# Lessons from a Nanobody Redesigned Against an Hpt Domain

The target was an Hpt domain-containing protein from Undibacterium, and the binder was a nanobody. Every structure and outcome described here came from a computer model, not from an experiment. Residues are numbered sequentially along each chain.

Target sequence: MPAFNYAAALQAADPEIIDIMAAPFLAALPQYLQDIETAASEQRHSDLRRHAHTLKGLAGNFGAEPIVSLSHTIEELGKQEQSAEAQPLLTTLKNELREFITVLSASA

Starting binder, the first running best: EVQLVESGGGLVQAGGSLRLSCAASGSIDDFSMMGWYRQAPGKQRVVVASILGGDYTGYSNSVKGRFTISRDNAKNTVYLQMNSLKPEDTAVYYCWLQDDDQRFYWGQGTQVTVSS

Co-folded model of the target and the binder:
Amino acid sequence: MPAFNYAAALQAADPEIIDIMAAPFLAALPQYLQDIETAASEQRHSDLRRHAHTLKGLAGNFGAEPIVSLSHTIEELGKQEQSAEAQPLLTTLKNELREFITVLSASA
Amino acid sequence: EVQLVESGGGLVQAGGSLRLSCAASGSIDDFSMMGWYRQAPGKQRVVVASILGGDYTGYSNSVKGRFTISRDNAKNTVYLQMNSLKPEDTAVYYCWLQDDDQRFYWGQGTQVTVSS
Repeated sequence: MPAFNYAAALQAADPEIIDIMAAPFLAALPQYLQDIETAASEQRHSDLRRHAHTLKGLAGNFGAEPIVSLSHTIEELGKQEQSAEAQPLLTTLKNELREFITVLSASA
Repeated sequence: EVQLVESGGGLVQAGGSLRLSCAASGSIDDFSMMGWYRQAPGKQRVVVASILGGDYTGYSNSVKGRFTISRDNAKNTVYLQMNSLKPEDTAVYYCWLQDDDQRFYWGQGTQVTVSS
């Protein structure tokens, strides 16, 4: 499993953007993840699309490309009304988020 | 298309308080991030505060404990309560919004001047 270098991505980002956006992102993240999981399990296609789109945008501010890519895929599954197929991706998404949160918290 | 209008700036003595308001028009949702930047004369614009939804906030170190950002989603309005103002807080304050398509919008700015 290739390890993405979140620290390098954050080092390339504007430090003031990280300082201001990291706290609200970290605080909101459990709710966003719960919303994605619920939408996938209940096959709420429009909700899954919308929540994944939000996570994609927020993660993009930090250069967190694996999370952006996973969120984009989940967003597309919601658009295609294939929300159940997002379930296997949620485990990978949680693992990537755990790695990113560790790095983001140390850098903030 | 979103338009942002700031108000509430002015001249205030050091130690005083001001409350800035920023009204957004157009289509925004609860998941948009909003906030404030400031730019002092001859300096680069720097971030001040952010709010995501109604509860998730971030602050620059220079304003933590003195400034409070809040948001009234029913009115599409964000506020910045500025307490214990210092001359270093003198700047034009800009409201900003990032929508869920990652487009950034800025207002015209409102001047805050803190006299010593």

1. The first variant carried one mutation, Phe31Asp, in CDR1. Modeling suggested that, upon Phe31Asp, the binder retained its affinity for the target, more or less. The old Phe31 had rested against the target's Thr54. Asp31 found no steady partner, and the binder settled into a shifted pose. Perhaps that single aromatic contact had been worth little. The running best stayed as it was, with Phe31 in place.

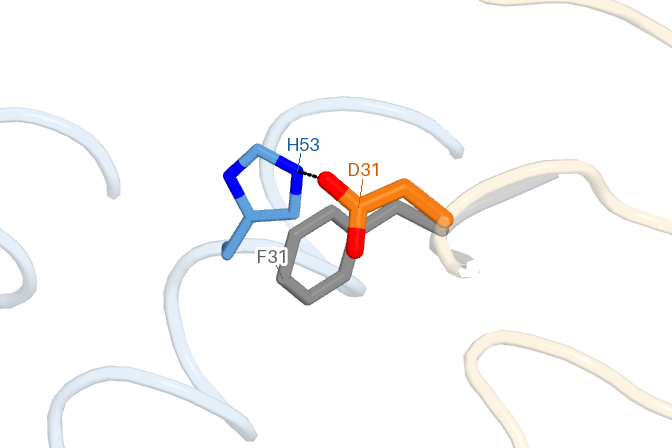
Close-up of Phe31Asp near the target's His53, with the old side chain gray, the new one orange, the target's residues blue, and the old binder laid onto the new pose. In every panel, a dashed line is a polar contact in that particular model; the text counts only contacts that most of the models share.

2. Next came Ser32Asn in CDR1 together with Tyr56Arg in CDR2. Relative to the running best, the pair made the binder a better predicted binder of the target. Ser32 had touched nothing steadily, while Asn32 lay against the target's Gly57 and Leu58. Tyr56 had sat on Pro24 and Ala28; Arg56 instead reached Gln31 and formed a salt bridge with Asp35. The pose moved too, and the binder's Arg45 gained contacts with Glu16 and Ile20. Arginine's positive charge probably suited the acidic Asp35, though the two mutations were not separated. Both were carried forward.

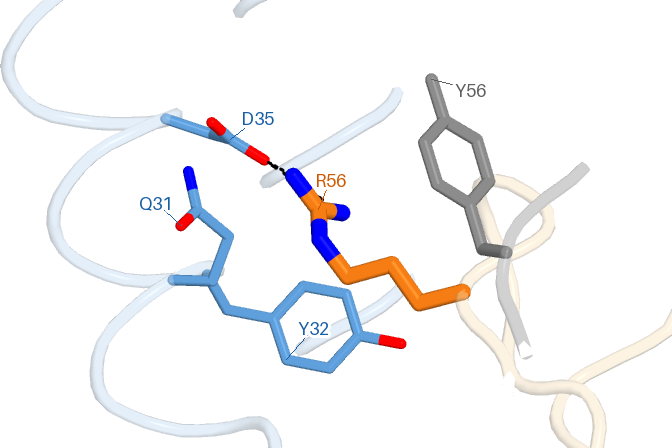
Close-up of Tyr56Arg with the target's Gln31, Tyr32 and Asp35, the old binder laid onto the new pose.

3. This variant combined Phe31Asp, seen before, with Asp100Leu and Arg103Asp in CDR3. Here's the takeaway for the trio: predicted binding improved. In this new pose, Asp31 hydrogen-bonded to the target's Tyr32, touched Thr54 and formed a salt bridge with Arg50. Asp100 had only grazed His53; Leu100 sat firmly against His53 and Thr54, and its backbone hydrogen-bonded to His53. Position 103 had no steady contact before or after. A few contacts elsewhere were lost, including those of Asn32 with Gly57. A negative charge facing Arg50 plausibly helped, but the trio can't be divided. All three mutations joined the running best.

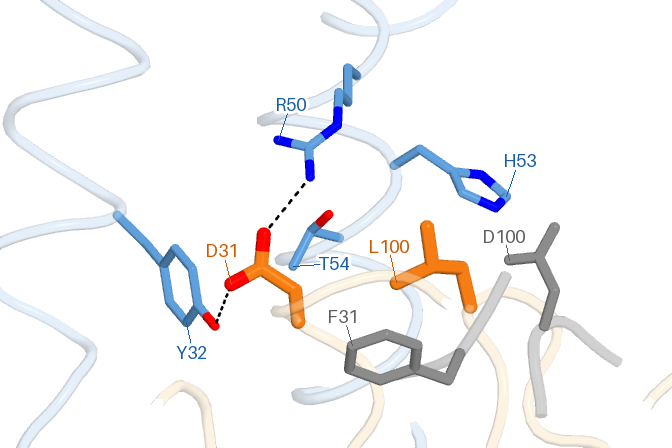
Close-up of Asp100Leu and Phe31Asp with the target's Tyr32, Arg50, His53 and Thr54.

4. Now Asp29Asn in CDR1 was paired with Arg56Pro in CDR2. So here's the deal with the Asp29Asn, Arg56Pro variant: it was predicted to bind the target far worse. Asp29 had held a salt bridge with the target's Arg50, and the uncharged Asn29 had no steady contact. Arg56 had by now settled against Pro24, Ala27 and Ala28, with its side chain hydrogen-bonded to the backbone of Ala27. Pro56 kept only Pro24. The pose shifted, and Asp31 lost Tyr32. Proline, short and without a polar side chain, probably could not replace arginine's reach. The running best was kept.

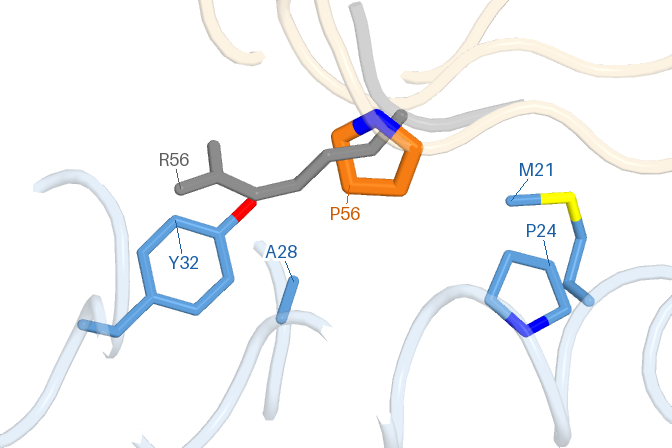
Close-up of Arg56Pro with the target's Met21, Pro24, Ala28 and Tyr32, the old binder laid onto the new pose.

5. A single CDR2 mutation followed, Asp55Ser. The binder bearing Asp55Ser was predicted to engage the target about as tightly as the running best did. Neither Asp55 nor Ser55 had a steady contact with the target, so a flat result is unsurprising. The salt bridge between the binder's Asp29 and the target's Arg50 disappeared, yet the prediction hardly moved, which hints that this bridge mattered little. The running best kept Asp55.

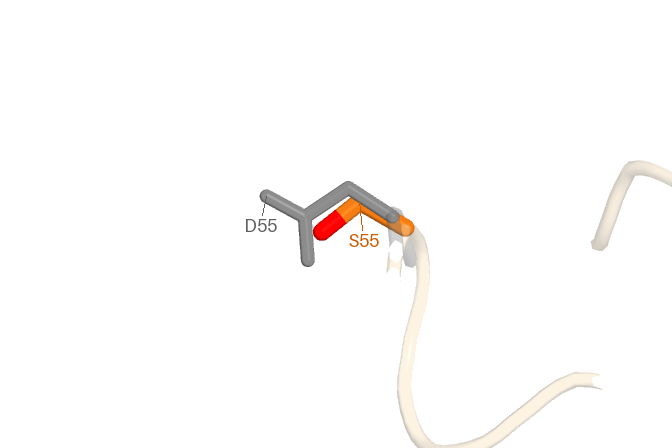
Close-up of Asp55Ser, with no target residue close enough to be drawn.

6. Three mutations came together here: Asp29Ser and Asp31Glu in CDR1, and Leu52Asn in CDR2. Modeling suggested that, upon this triple change, the binder lost a large share of its affinity for the target. In the running best, Asp29 and Asp31 both faced Arg50, Asp31 also held Tyr32, and Leu52 nestled among Pro24, Tyr32 and Leu58. The model could not place the new side chains with any confidence, so their contacts can't be read. One likely contributor is a polar asparagine in a mostly greasy spot. None of the three was kept.

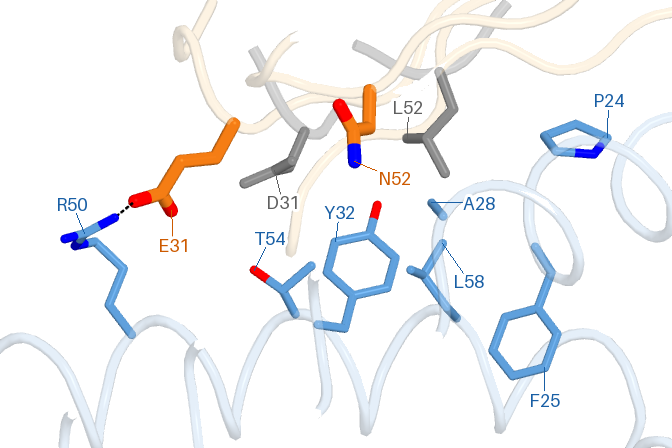
Close-up of Asp31Glu and Leu52Asn with the target's Pro24, Phe25, Ala28, Tyr32, Arg50, Thr54 and Leu58.

7. The next variant tested position 52 alone, with Leu52Val. Relative to the running best, Leu52Val made the binder a far poorer predicted binder of the target. Leu52 had touched the target's Pro24, Tyr32 and Leu58; Val52 held on to Pro24 only. Valine is just as greasy but smaller, so it probably left part of the site unfilled. Leu52 stayed in the running best.

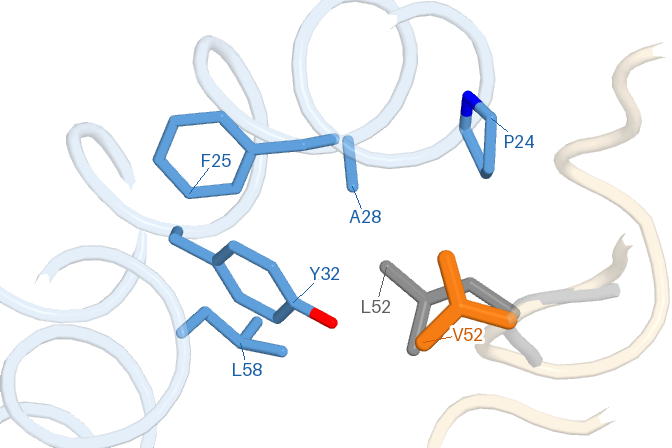
Close-up of Leu52Val with the target's Pro24, Phe25, Ala28, Tyr32 and Leu58.

8. Two neighbors in CDR2 changed next: Arg56Lys and Thr57Ile. Here's the takeaway for the pair: predicted binding deteriorated. Lys56 still lay along the target's Pro24, Ala27 and Ala28, but the hydrogen bond to Ala27's backbone was gone. Residue 57 made only fleeting contact with Ala23 and Pro24, as threonine or as isoleucine. Lysine keeps the charge but has fewer groups for hydrogen bonding, which may account for some of the loss. The running best was unchanged.

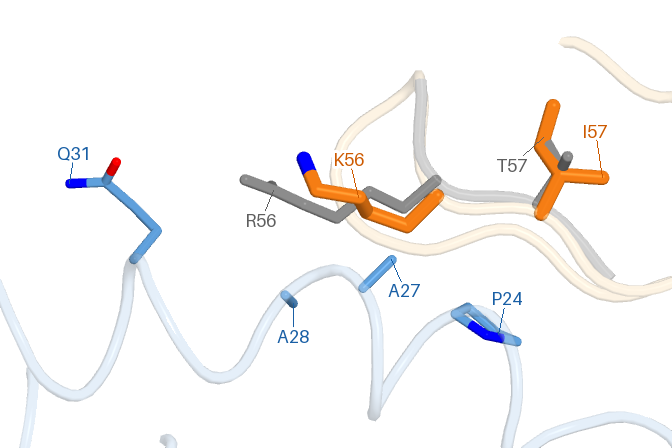
Close-up of Arg56Lys and Thr57Ile with the target's Pro24, Ala27, Ala28 and Gln31.

9. Then came Gln102His, alone, in CDR3. So here's the deal with the Gln102His variant: it was predicted to bind the target worse. Gln102 had rested on the target's Gly57 and Gly60. His102 did the same and even added a side-chain hydrogen bond to Gly57's backbone. The bridge from Asp29 to Arg50 vanished, but it had also vanished without harm in the Asp55Ser variant. The contacts, then, don't explain this result. Gln102 was retained.

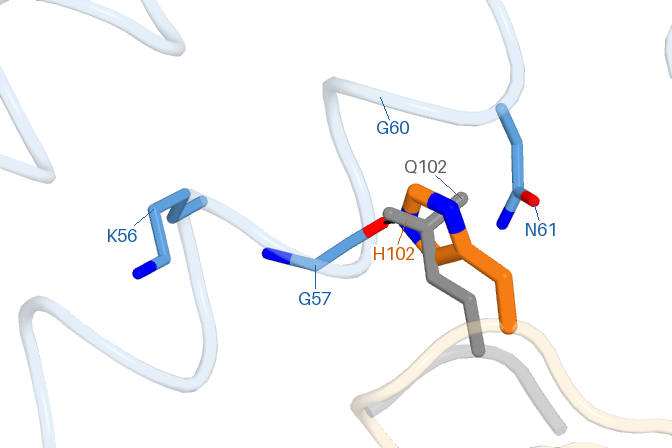
Close-up of Gln102His with the target's Lys56, Gly57, Gly60 and Asn61.

10. Another single CDR3 mutation was Gln98Asn. The binder bearing Gln98Asn was predicted to engage the target more tightly than the running best did. Gln98 had hydrogen-bonded to the target's Asn61; Asn98 kept that bond and also sat against Met21. Elsewhere, Arg45 gained a salt bridge with Glu16, and Leu100 spread onto Gly57 and Leu58. Asp29 again let go of Arg50. The shorter amide perhaps fitted more snugly here. Asn98 was carried forward.

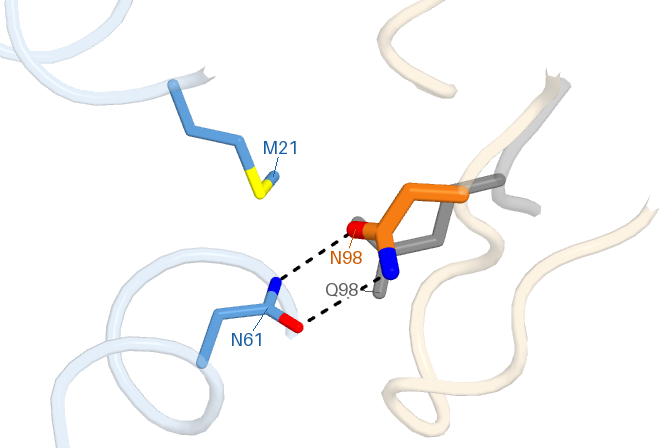
Close-up of Gln98Asn with the target's Met21 and Asn61.

11. Two tryptophans arrived at once: Arg56Trp in CDR2 and Asn98Trp in CDR3. Modeling suggested that, upon this double change, the binder lost much of its affinity for the target. Arg56 had covered Pro24, Ala27 and Ala28 and bonded to Ala27's backbone, while Asn98 had touched Met21 and bonded to Asn61. Neither tryptophan was placed confidently. Tryptophan's bulk probably fitted poorly at one site or both. The running best kept Arg56 and Asn98.

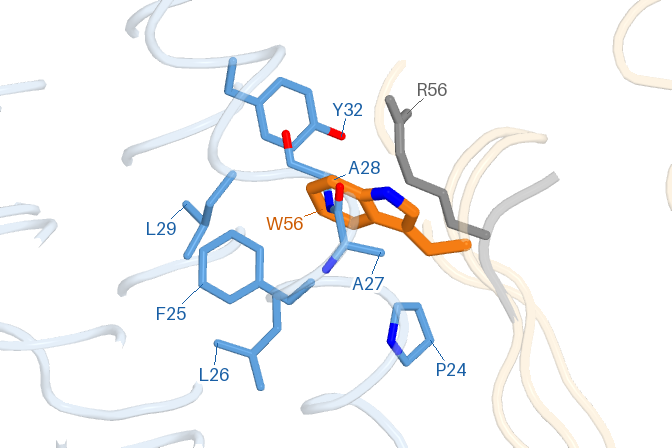
Close-up of Arg56Trp with the target's Pro24, Phe25, Leu26, Ala27, Ala28, Leu29 and Tyr32, the variant laid onto the earlier design's pose.

12. This variant joined Arg56Phe in CDR2 to Leu100Thr in CDR3. Relative to the running best, the pair made the binder a far poorer predicted binder of the target. Phe56 found Ala28, Tyr32 and Leu58, but gave up Pro24 and Ala27. Leu100 had leaned on His53, Thr54, Gly57 and Leu58; Thr100 held none of them. The pose shifted, and Asp31 lost Tyr32. The smaller, more polar threonine probably gave up useful greasy contact. Neither mutation was kept.

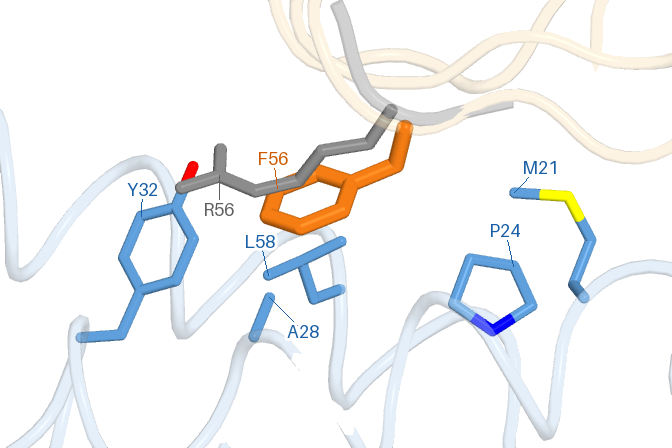
Close-up of Arg56Phe with the target's Met21, Pro24, Ala28, Tyr32 and Leu58, the old binder laid onto the new pose.

13. Here Ser50Lys and Thr57Ser in CDR2 met Leu100Ser in CDR3. Here's the takeaway for the three: predicted binding deteriorated sharply. Ser50 had sat against the target's Ile20, its side chain bonded to that residue's backbone. Thr57 had touched little, and Leu100 had its four partners. No new side chain could be placed with confidence. A long, charged lysine for a small serine, and a small polar serine for leucine, are both plausible culprits. The running best stood.

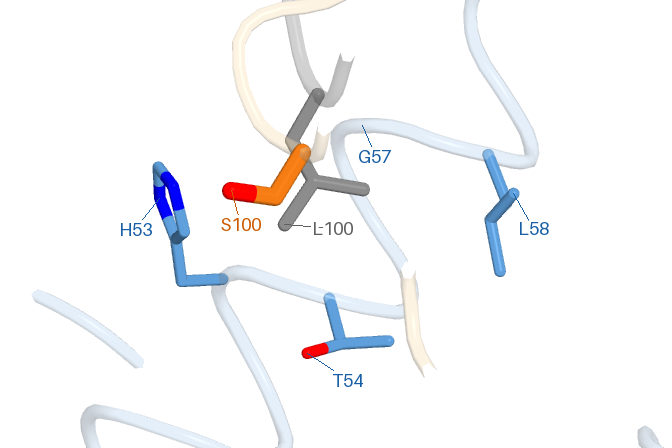
Close-up of Leu100Ser with the target's His53, Thr54, Gly57 and Leu58, the variant laid onto the earlier design's pose.

14. Three CDR3 mutations followed: Asn98His, Leu100Phe and Phe104Tyr. So here's the deal with this variant: it was predicted to bind the target far worse. Asn98 had served Met21 and Asn61, Leu100 had covered His53 through Leu58, and Phe104 had rested on Ile17 and Met21. The model gave no trustworthy placement for the replacements. Larger rings at 98 and 100 may have crowded the interface, but the blame can't be assigned. All three were dropped.

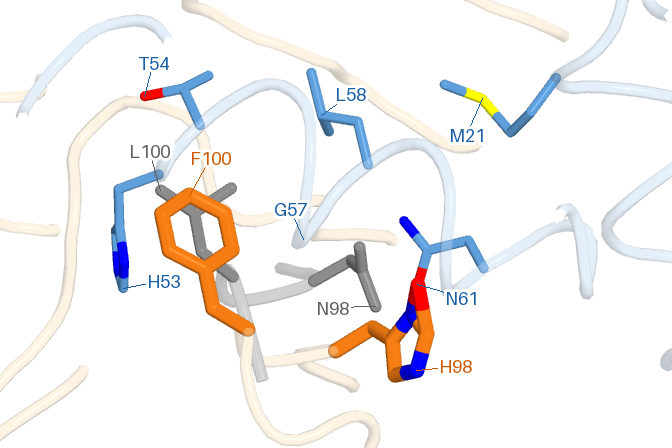
Close-up of Leu100Phe and Asn98His with the target's Met21, His53, Thr54, Gly57, Leu58 and Asn61.

15. Asp31Tyr, Leu52Phe and Gln102Arg spanned all three CDRs. The binder bearing them was predicted to engage the target far less tightly than the running best did. Asp31 had bonded to Tyr32 and touched Thr54, Leu52 had filled its place by Pro24, Tyr32 and Leu58, and Gln102 had bonded to Gly57's backbone while resting on Gly60 and Asn61. The new side chains were again placed without confidence. Losing Asp31's negative charge may have hurt, among other things. The running best was untouched.

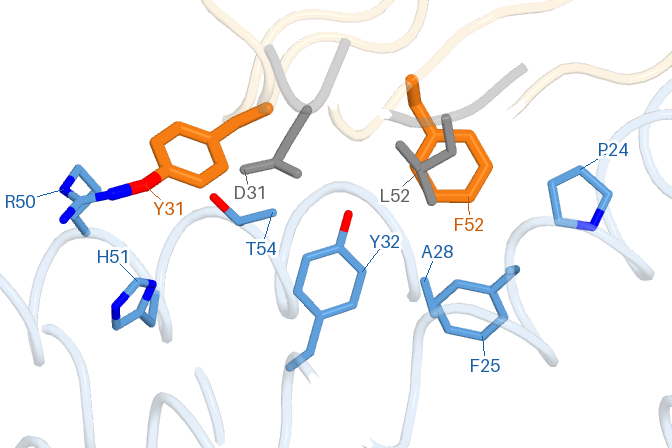
Close-up of Leu52Phe and Asp31Tyr with the target's Pro24, Phe25, Ala28, Tyr32, Arg50, His51 and Thr54.

16. Leu52Phe returned, this time with Leu100Tyr. Modeling suggested that, upon this double change, the binder lost a great deal of affinity for the target. Phe52 actually touched more of the target, adding Met21, Phe25 and Ala28 to leucine's partners. Tyr100, however, kept only His53, the pose shifted, and Asp31 swapped its bond to Tyr32 for one to Thr54. Extra aromatic contact at 52 evidently didn't make up for the rest, perhaps because the larger ring displaced its neighbors. Both leucines stayed.

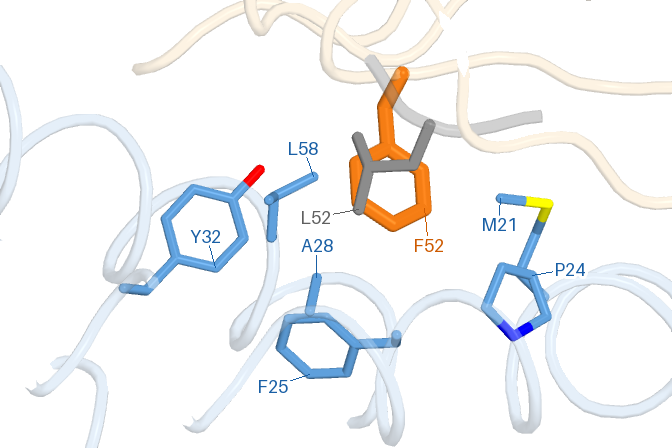
Close-up of Leu52Phe with the target's Met21, Pro24, Phe25, Ala28, Tyr32 and Leu58.

17. Last came Thr57Tyr in CDR2 with Phe104Tyr in CDR3. Relative to the running best, the pair made the binder a far poorer predicted binder of the target. Tyr57 brushed Met21 and Pro24, hardly more than Thr57 had managed. Phe104 had rested on Ile17 and Met21, whereas Tyr104 only grazed Asp14. The pose shifted, and Asp31 lost Tyr32. Tyrosine's added hydroxyl may have suited the greasy site at 104 poorly, though the mutations weren't separated. Neither was adopted.

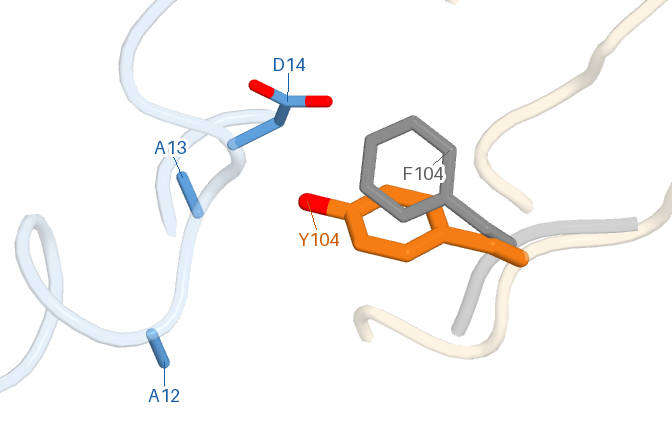
Close-up of Phe104Tyr with the target's Ala12, Ala13 and Asp14, the old binder laid onto the new pose.

The overall best was therefore the Gln98Asn variant, which also carried Phe31Asp, Ser32Asn, Tyr56Arg, Asp100Leu and Arg103Asp. It was predicted to bind far better than the starting design.

Final binder: EVQLVESGGGLVQAGGSLRLSCAASGSIDDDNMMGWYRQAPGKQRVVVASILGGDRTGYSNSVKGRFTISRDNAKNTVYLQMNSLKPEDTAVYYCWLNDLDQDFYWGQGTQVTVSS

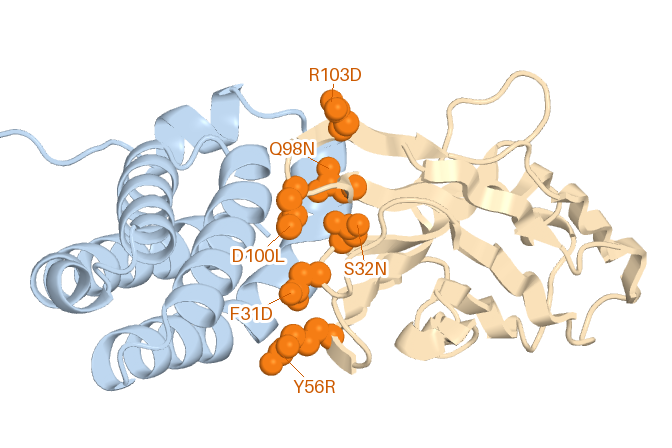
The whole final complex, with the target pale blue, the binder pale orange, and the side chains that differ from the start shown as orange spheres.

So what does this target want from a binder? The predictions favor a leucine at 52, against Pro24, Tyr32 and Leu58. Valine alone was clearly too little there, and asparagine and phenylalanine both fell in mixed company. They favor asparagine at 98, beside Met21 and Asn61, and glutamine over histidine at 102, though the contacts don't say why.

Other lessons are less certain, because the mutations came in groups. Arginine at 56 looked best along Pro24, Ala27 and Ala28; lysine cost less than proline, tryptophan or phenylalanine did in their groups. Leucine at 100 suited the patch from His53 to Leu58, where small polar or aromatic replacements all appeared in failing variants. Aspartate at 31 did nothing on its own at first, but it later held Tyr32 and Thr54, and every variant that replaced it fared far worse. Small Ser50 by Ile20 and greasy Phe104 by Ile17 and Met21 also seem worth keeping.

What to avoid, on these predictions, is bulk forced into fitted positions, polar groups in the greasy ones, and faith in contact counts alone: the salt bridge from Asp29 to Arg50 came and went without deciding the outcome.